Side-chain swaps in a minibinder against ribosomal protein uS17

The starting design was a 90-residue helical minibinder, modelled against the bacterial small ribosomal subunit protein uS17.

Target sequence: MSSQVNTTRDSRRKILQGIVVSDKMQKTIVVQVERKSKHRLYKKLVITHKKYHAHDEKEECKIGDFVEIMETRPLSATKRWRLNKIIQKAK

Starting design: GLEELREKLERIFEKFGLGGEKEALEHFFMQMVAIAEVAEEGYERIIRNMLMIYAKSYKLEAIMEMSEEKFDEMVKELVELMKEIKKALQ

The binder laid its second and third helices across the target's strands and adjoining loops. From helix 2, His27 and Met30 rested on target Ile47, Gln31 and Ala34 on target His49, and Ile35 and Val38 on target Val21. From helix 3, Arg45 paired with target Asp65, Asn49 hydrogen-bonded to target Gly64 and Gln88, and Ile53 covered target Ile19 and Phe66.

All structures and binding outcomes here were predicted by a computer model, and none was measured. Each variant was built on the running best, initially the starting design, and compared with it.

1. Arg45→Glu came out behind in the prediction. The arginine had lain against target Lys62 and Ala90, hydrogen-bonded to the backbone of target Ile63 and Ala90, and formed a salt bridge with target Asp65. The variant could not be placed reliably, but glutamate cannot donate those hydrogen bonds and would probably be repelled by the aspartate.

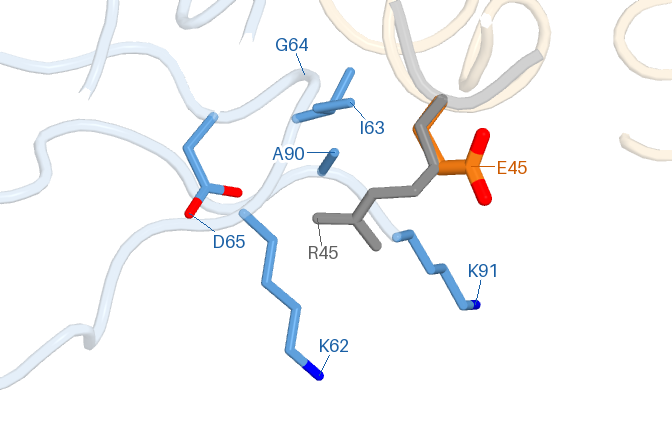
Arg45→Glu, with the old side chain in gray, the new one in orange, and target residues including Lys62, Asp65 and Ala90 in blue. Here and below, any dashes link polar atoms that lie close in one sampled model; the text goes by what most predictions agree on, which may be fewer bonds.

2. Ala39→Ile/Ile53→Ala was expected to be a much weaker binder. Ala39, in a binder loop, had only grazed target Val21, while Ile53 had sat on the hydrophobic patch of target Ile19 and Phe66. No dependable bound structure emerged. Uncovering that patch and crowding the loop were both plausible costs, which this variant alone could not separate.

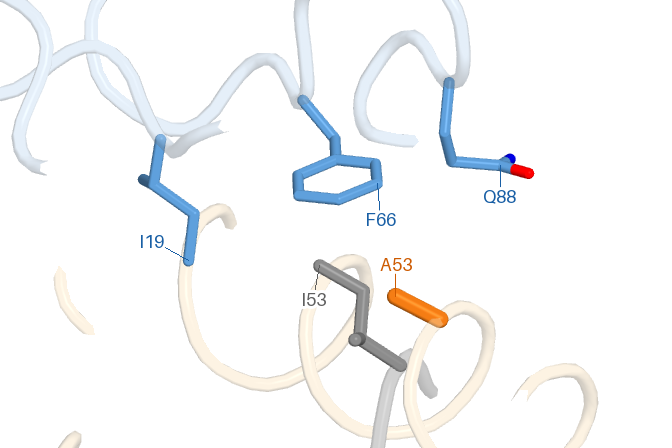
Ile53→Ala beside target Ile19, Phe66 and Gln88.

3. With Ala39→Leu/Arg45→Ala, the design fell far behind in the prediction. Its position on the target was uncertain, although alanine at 45 could supply neither the salt bridge to target Asp65 nor arginine's side-chain hydrogen bonds. The larger loop residue near target Val21 may have contributed as well.

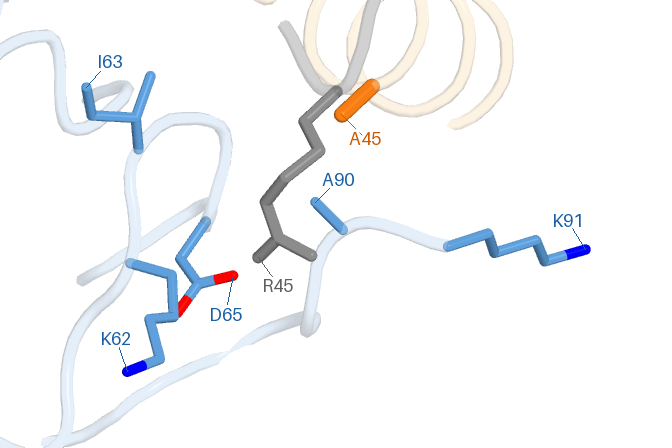
Arg45→Ala among target Lys62, Ile63, Asp65 and Ala90.

4. Met30→Leu left the prediction about level and was not kept. Methionine on helix 2 had leaned on target Ile47, whereas leucine only brushed target Ile47 and His49. Loosening this contact had little effect, which suggested that it carried little of the interface.

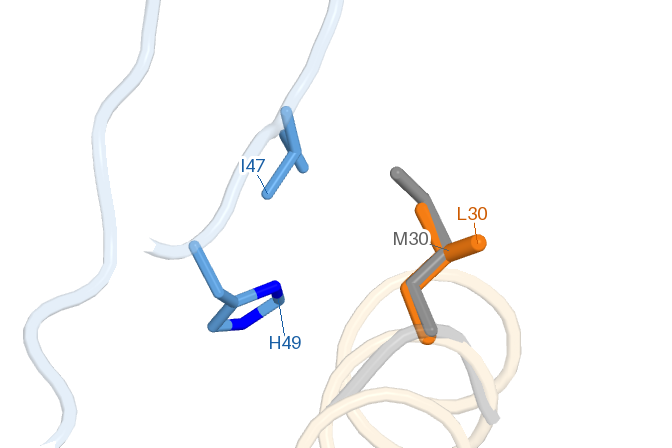
Met30→Leu next to target Ile47 and His49.

5. His27→Phe/Met30→Val was expected to bind about as well as the running best, which remained the starting design. Phenylalanine kept histidine's contact with target Ile47 and also reached target Lys36, while the short valine largely withdrew from that isoleucine. A small gain may have offset a small loss, or this end of helix 2 may simply have been tolerant.

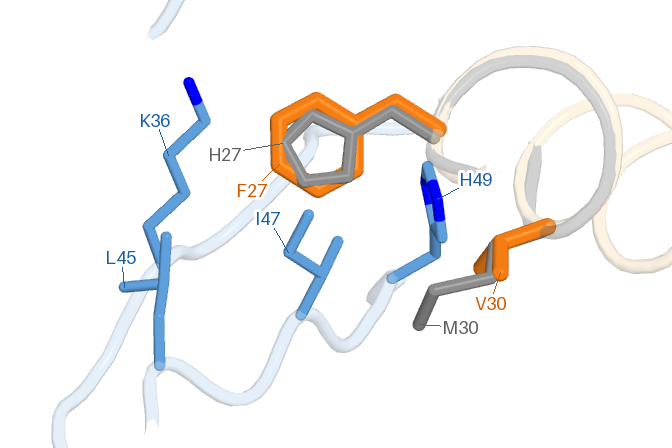
His27→Phe/Met30→Val with target Lys36, Leu45, Ile47 and His49.

6. On its own, Ala39→Ile came out behind in the prediction. Alanine's faint contact with target Val21 did not explain this, and the variant gave no trustworthy complex to inspect. Perhaps a bulky, branched side chain did not fit the loop. Since variant 2 had done worse still, its Ile53→Ala swap had probably carried a cost of its own.

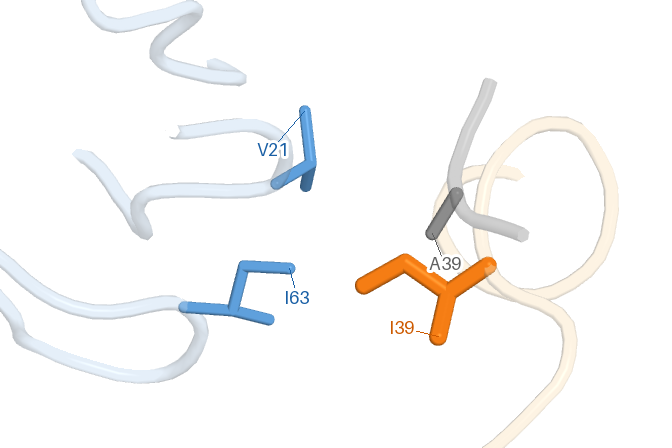
Ala39→Ile near target Val21 and Ile63.

7. A much weaker binder was predicted for His27→Tyr/Asn49→His. His27 had touched target Ile47, and Asn49 had hydrogen-bonded to the backbone of target Gly64 and to both backbone and side chain of target Gln88. The new contacts could not be established. An aromatic swap at 27 had been tolerated in variant 5, so a histidine ring crowding the target backbone from position 49 was the likelier cause, though it was not isolated.

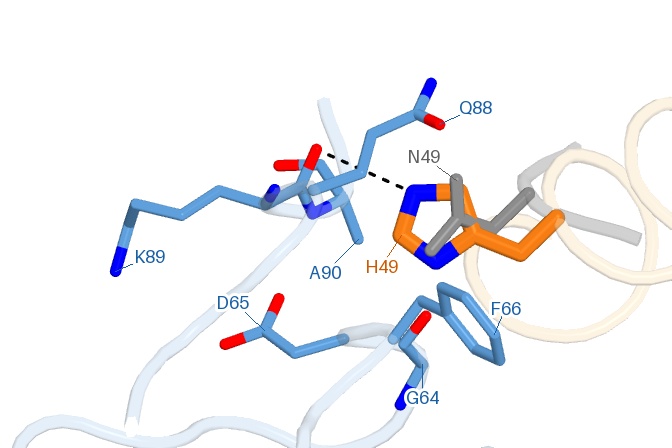
Asn49→His with target Gly64, Phe66, Gln88 and Ala90.

8. Glu26→Gln/Ala39→Val trailed the running best in the prediction. Glu26 on helix 2 had made no lasting contact with the target, Ala39 had scarcely reached target Val21, and the variant had no well-defined placement. The contacts therefore explained little. The result fitted a preference for a small residue at 39, but the lost charge at 26 could also have mattered.

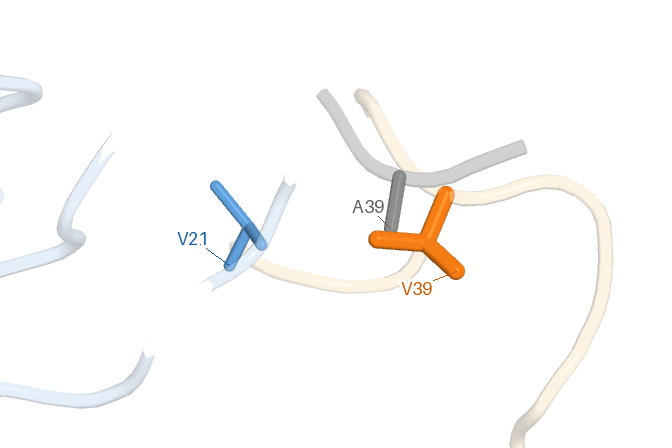
Ala39→Val alongside target Val21.

9. Glu41→Leu/Ile53→Ala was expected to be a weaker binder. Glu41, in the binder's loop, had only skimmed target Lys24 and Ile63, and the model could not say reliably where leucine went. As in variant 2, alanine was presumably too short to cover target Ile19 and Phe66, although either swap could have contributed.

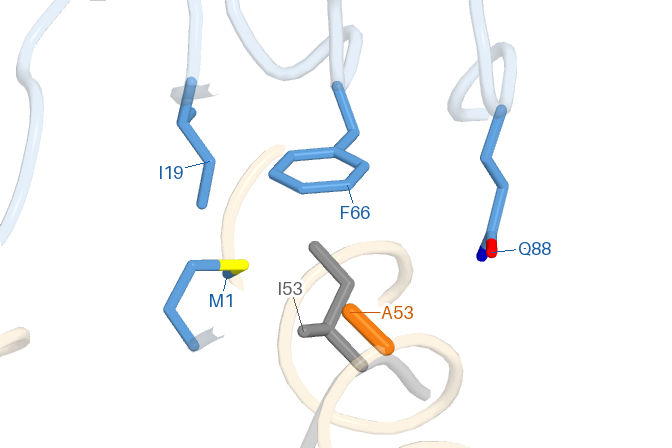
Ile53→Ala and target residues including Ile19, Phe66 and Gln88.

10. Arg45→Tyr finished behind in the prediction. No convincing complex was obtained. Tyrosine is large and can donate a hydrogen bond, but it lacks the positive charge that had complemented target Asp65 and the flexible reach that had served the neighbouring backbone. Bulk alone apparently did not satisfy this site.

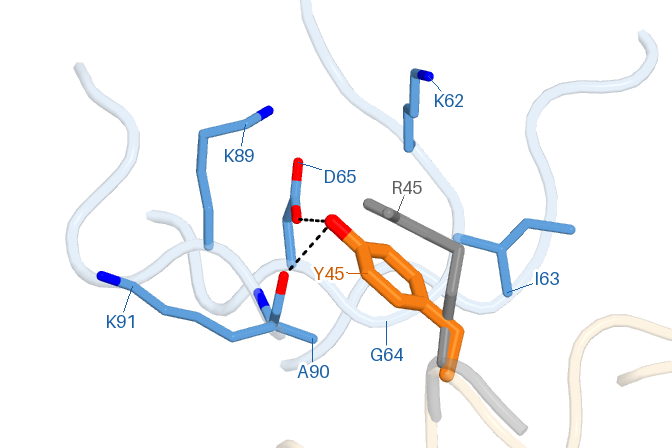
Arg45→Tyr with target Lys62, Ile63, Asp65 and Ala90.

11. Gln31→Arg/Met52→Arg came out far ahead in the prediction and became the running best. Glutamine on helix 2 had simply rested on target His49. Arg31 kept that contact, extended along target Ile19 and Glu34, formed a salt bridge with the glutamate, and hydrogen-bonded to the backbone of target Gln32. On helix 3, Met52 had hardly met target Gln88, and Arg52 was similarly peripheral beside target Gln88 and Lys91. The contacts pointed to position 31, and both swaps were carried forward.

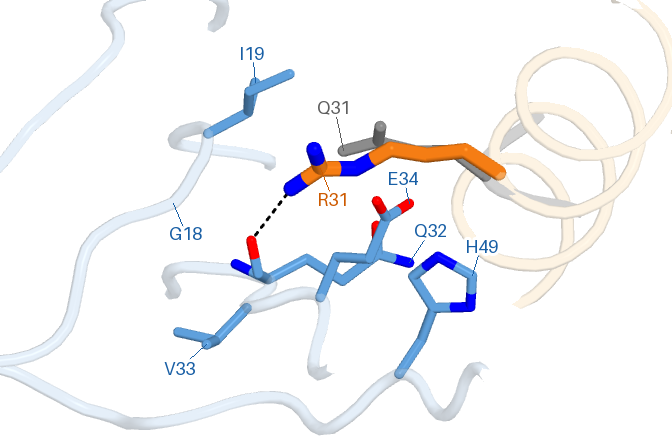
Gln31→Arg with target Ile19, Gln32, Glu34 and His49.

12. Arg31→Asn was expected to bind much more weakly than the new running best. Asparagine still touched target His49 but lost the contacts with target Ile19, Gln32 and Glu34. Binder Met50 settled against target Ile19, evidently without making up the difference. Because Arg52 was still present, this variant isolated the value of the long, positively charged side chain at 31.

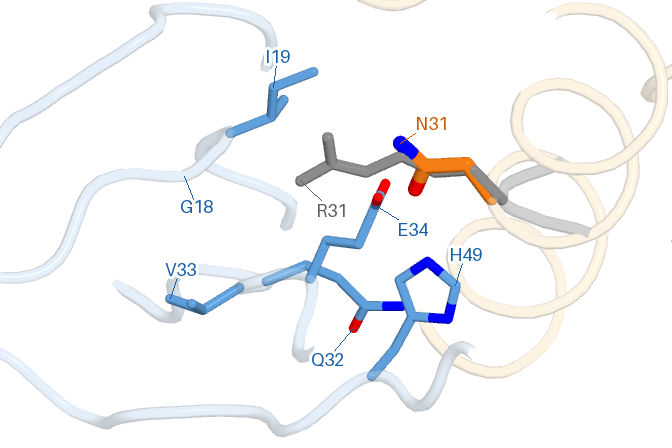
Arg31→Asn shown with target Ile19, Gln32, Glu34 and His49.

13. Asn49→Thr moved the design far ahead in the prediction and was kept in the running best. Threonine retained the hydrogen bond to the backbone of target Gly64 and gained packing against target Ile19, while giving up asparagine's contacts with target Gln88 and Ala90. Binder Arg45 also lost its hydrogen bond to the backbone of target Ala90. A plausible reading was that threonine's methyl and hydroxyl groups suited a spot where hydrophobic surface met exposed backbone, and that this fit outweighed the lost hydrogen bonds.

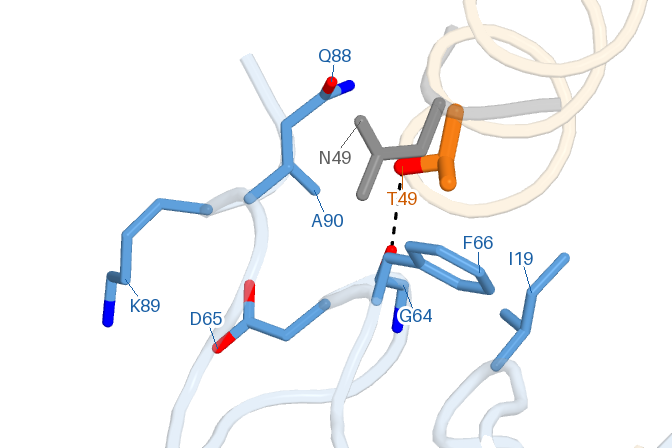
Asn49→Thr among target Ile19, Gly64, Gln88 and Ala90.

14. Arg45→Tyr, now made on the updated running best, came out behind in the prediction. This time the new contacts could be read: tyrosine lay on target Ala90 but lost the packing on target Lys62, the hydrogen bond to the backbone of target Ile63 and the salt bridge to target Asp65. The salt bridge between binder Arg31 and target Glu34, which came and went among the models, reappeared without rescuing the variant.

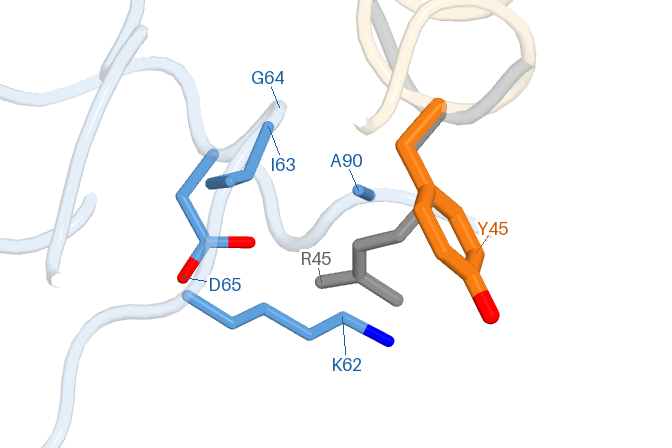
Arg45→Tyr beside target Lys62, Ile63, Gly64, Asp65 and Ala90.

15. For Ile35→Phe/Ile85→Leu, the expectation was a much weaker binder. Position 85 on helix 5 had no steady contact with the target before or after. At 35, phenylalanine kept isoleucine's contact with target Val21 and spread onto target Ile19 and Gln32, but binder Arg31 and Ile46 both lost their packing on target Ile19. The ring may have displaced neighbours that fitted better. A salt bridge from binder Arg31 to target Glu34 and a backbone hydrogen bond from binder Ala34 to target Gln32 did not compensate.

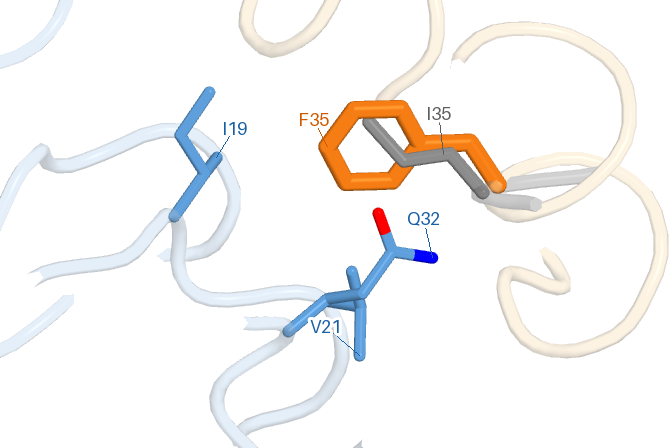
Ile35→Phe with target Ile19, Val21 and Gln32.

16. Gly42→Phe/Arg52→Trp landed behind in the prediction. Both swaps turned glancing contacts into closer ones, with Phe42 in the loop against target Ile63 and Trp52 against target Phe66 and Gln88. However, binder Glu41 came away from target Ile63, and binder Ile46 from target Ile19. The added rings seemed to cost existing packing, and losing glycine may have strained the loop, but neither swap was tested alone.

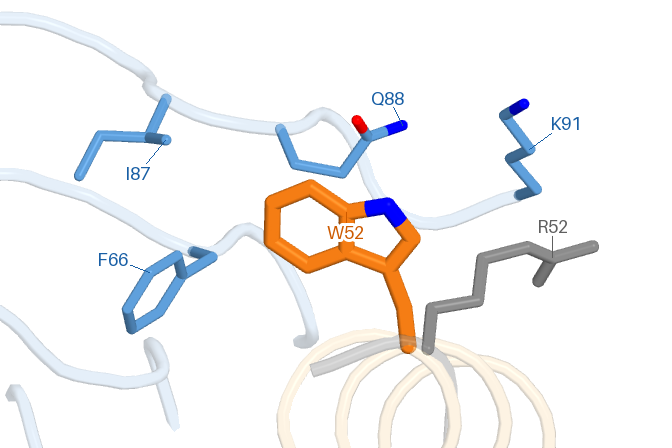
Arg52→Trp near target Phe66, Ile87, Gln88 and Lys91.

17. Arg31→Pro was expected to be a far weaker binder. Proline held on to target His49 alone, losing the packing on target Ile19 and Glu34 and the hydrogen bonds to target Gln32. Elsewhere, binder Ala34 left target His49, and binder Tyr54 and Tyr58 lost their hydrogen bonds to target Glu34 and Lys36, respectively. Proline lacks the backbone NH that a helix relies on, so distortion of helix 2 could explain the wider losses.

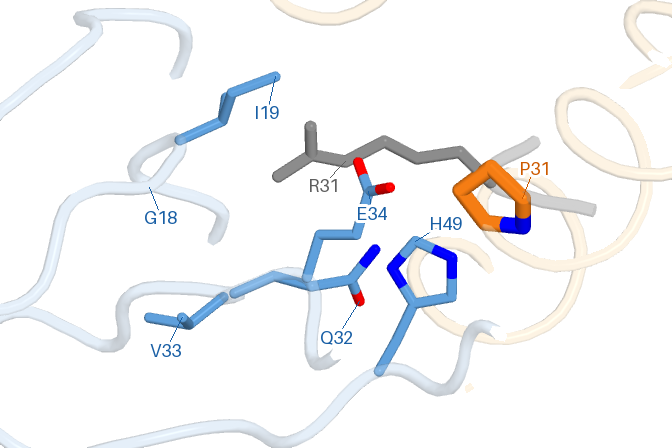
Arg31→Pro with target Ile19, Gln32, Glu34 and His49.

The best design overall was variant 13, carrying Gln31→Arg/Asn49→Thr/Met52→Arg. It came out far ahead of the starting design in the prediction, with a confidently modelled interface.

Final design: GLEELREKLERIFEKFGLGGEKEALEHFFMRMVAIAEVAEEGYERIIRTMLRIYAKSYKLEAIMEMSEEKFDEMVKELVELMKEIKKALQ

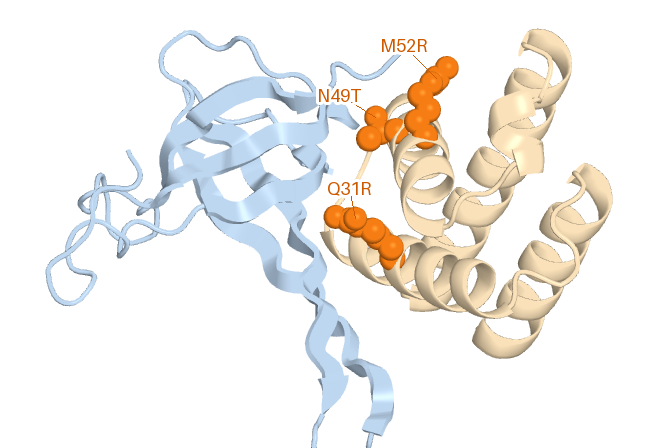
The whole final complex, with the target in pale blue, the binder in pale orange and the side chains that differ from the start as orange spheres.

Against this target, the predictions favored a hydrophobic centre flanked by arginines at binder positions 31 and 45. Arg31 reached along target Ile19, Gln32, Glu34 and His49, while Arg45 engaged target Asp65 and the nearby backbone. Every replacement tried for either was expected to weaken binding. At 49, a compact threonine that met both target Ile19 and the backbone of target Gly64 was preferred. Aliphatic side chains at binder positions 35, 38, 46 and 53 covered target Ile19, Val21, Ile63 and Phe66, though none was tested in isolation. Positions 27 and 30 tolerated the hydrophobic swaps in variants 4 and 5, and any benefit from binder Arg52 remained unproven.

The predictions disfavored proline at 31 and extra bulk at loop position 39. On the less direct evidence of paired swaps, they also disfavored trimming Ile53, histidine at 49, and large aromatic rings at 35, 42 or 52, where new contacts came with the loss of existing packing on target Ile19.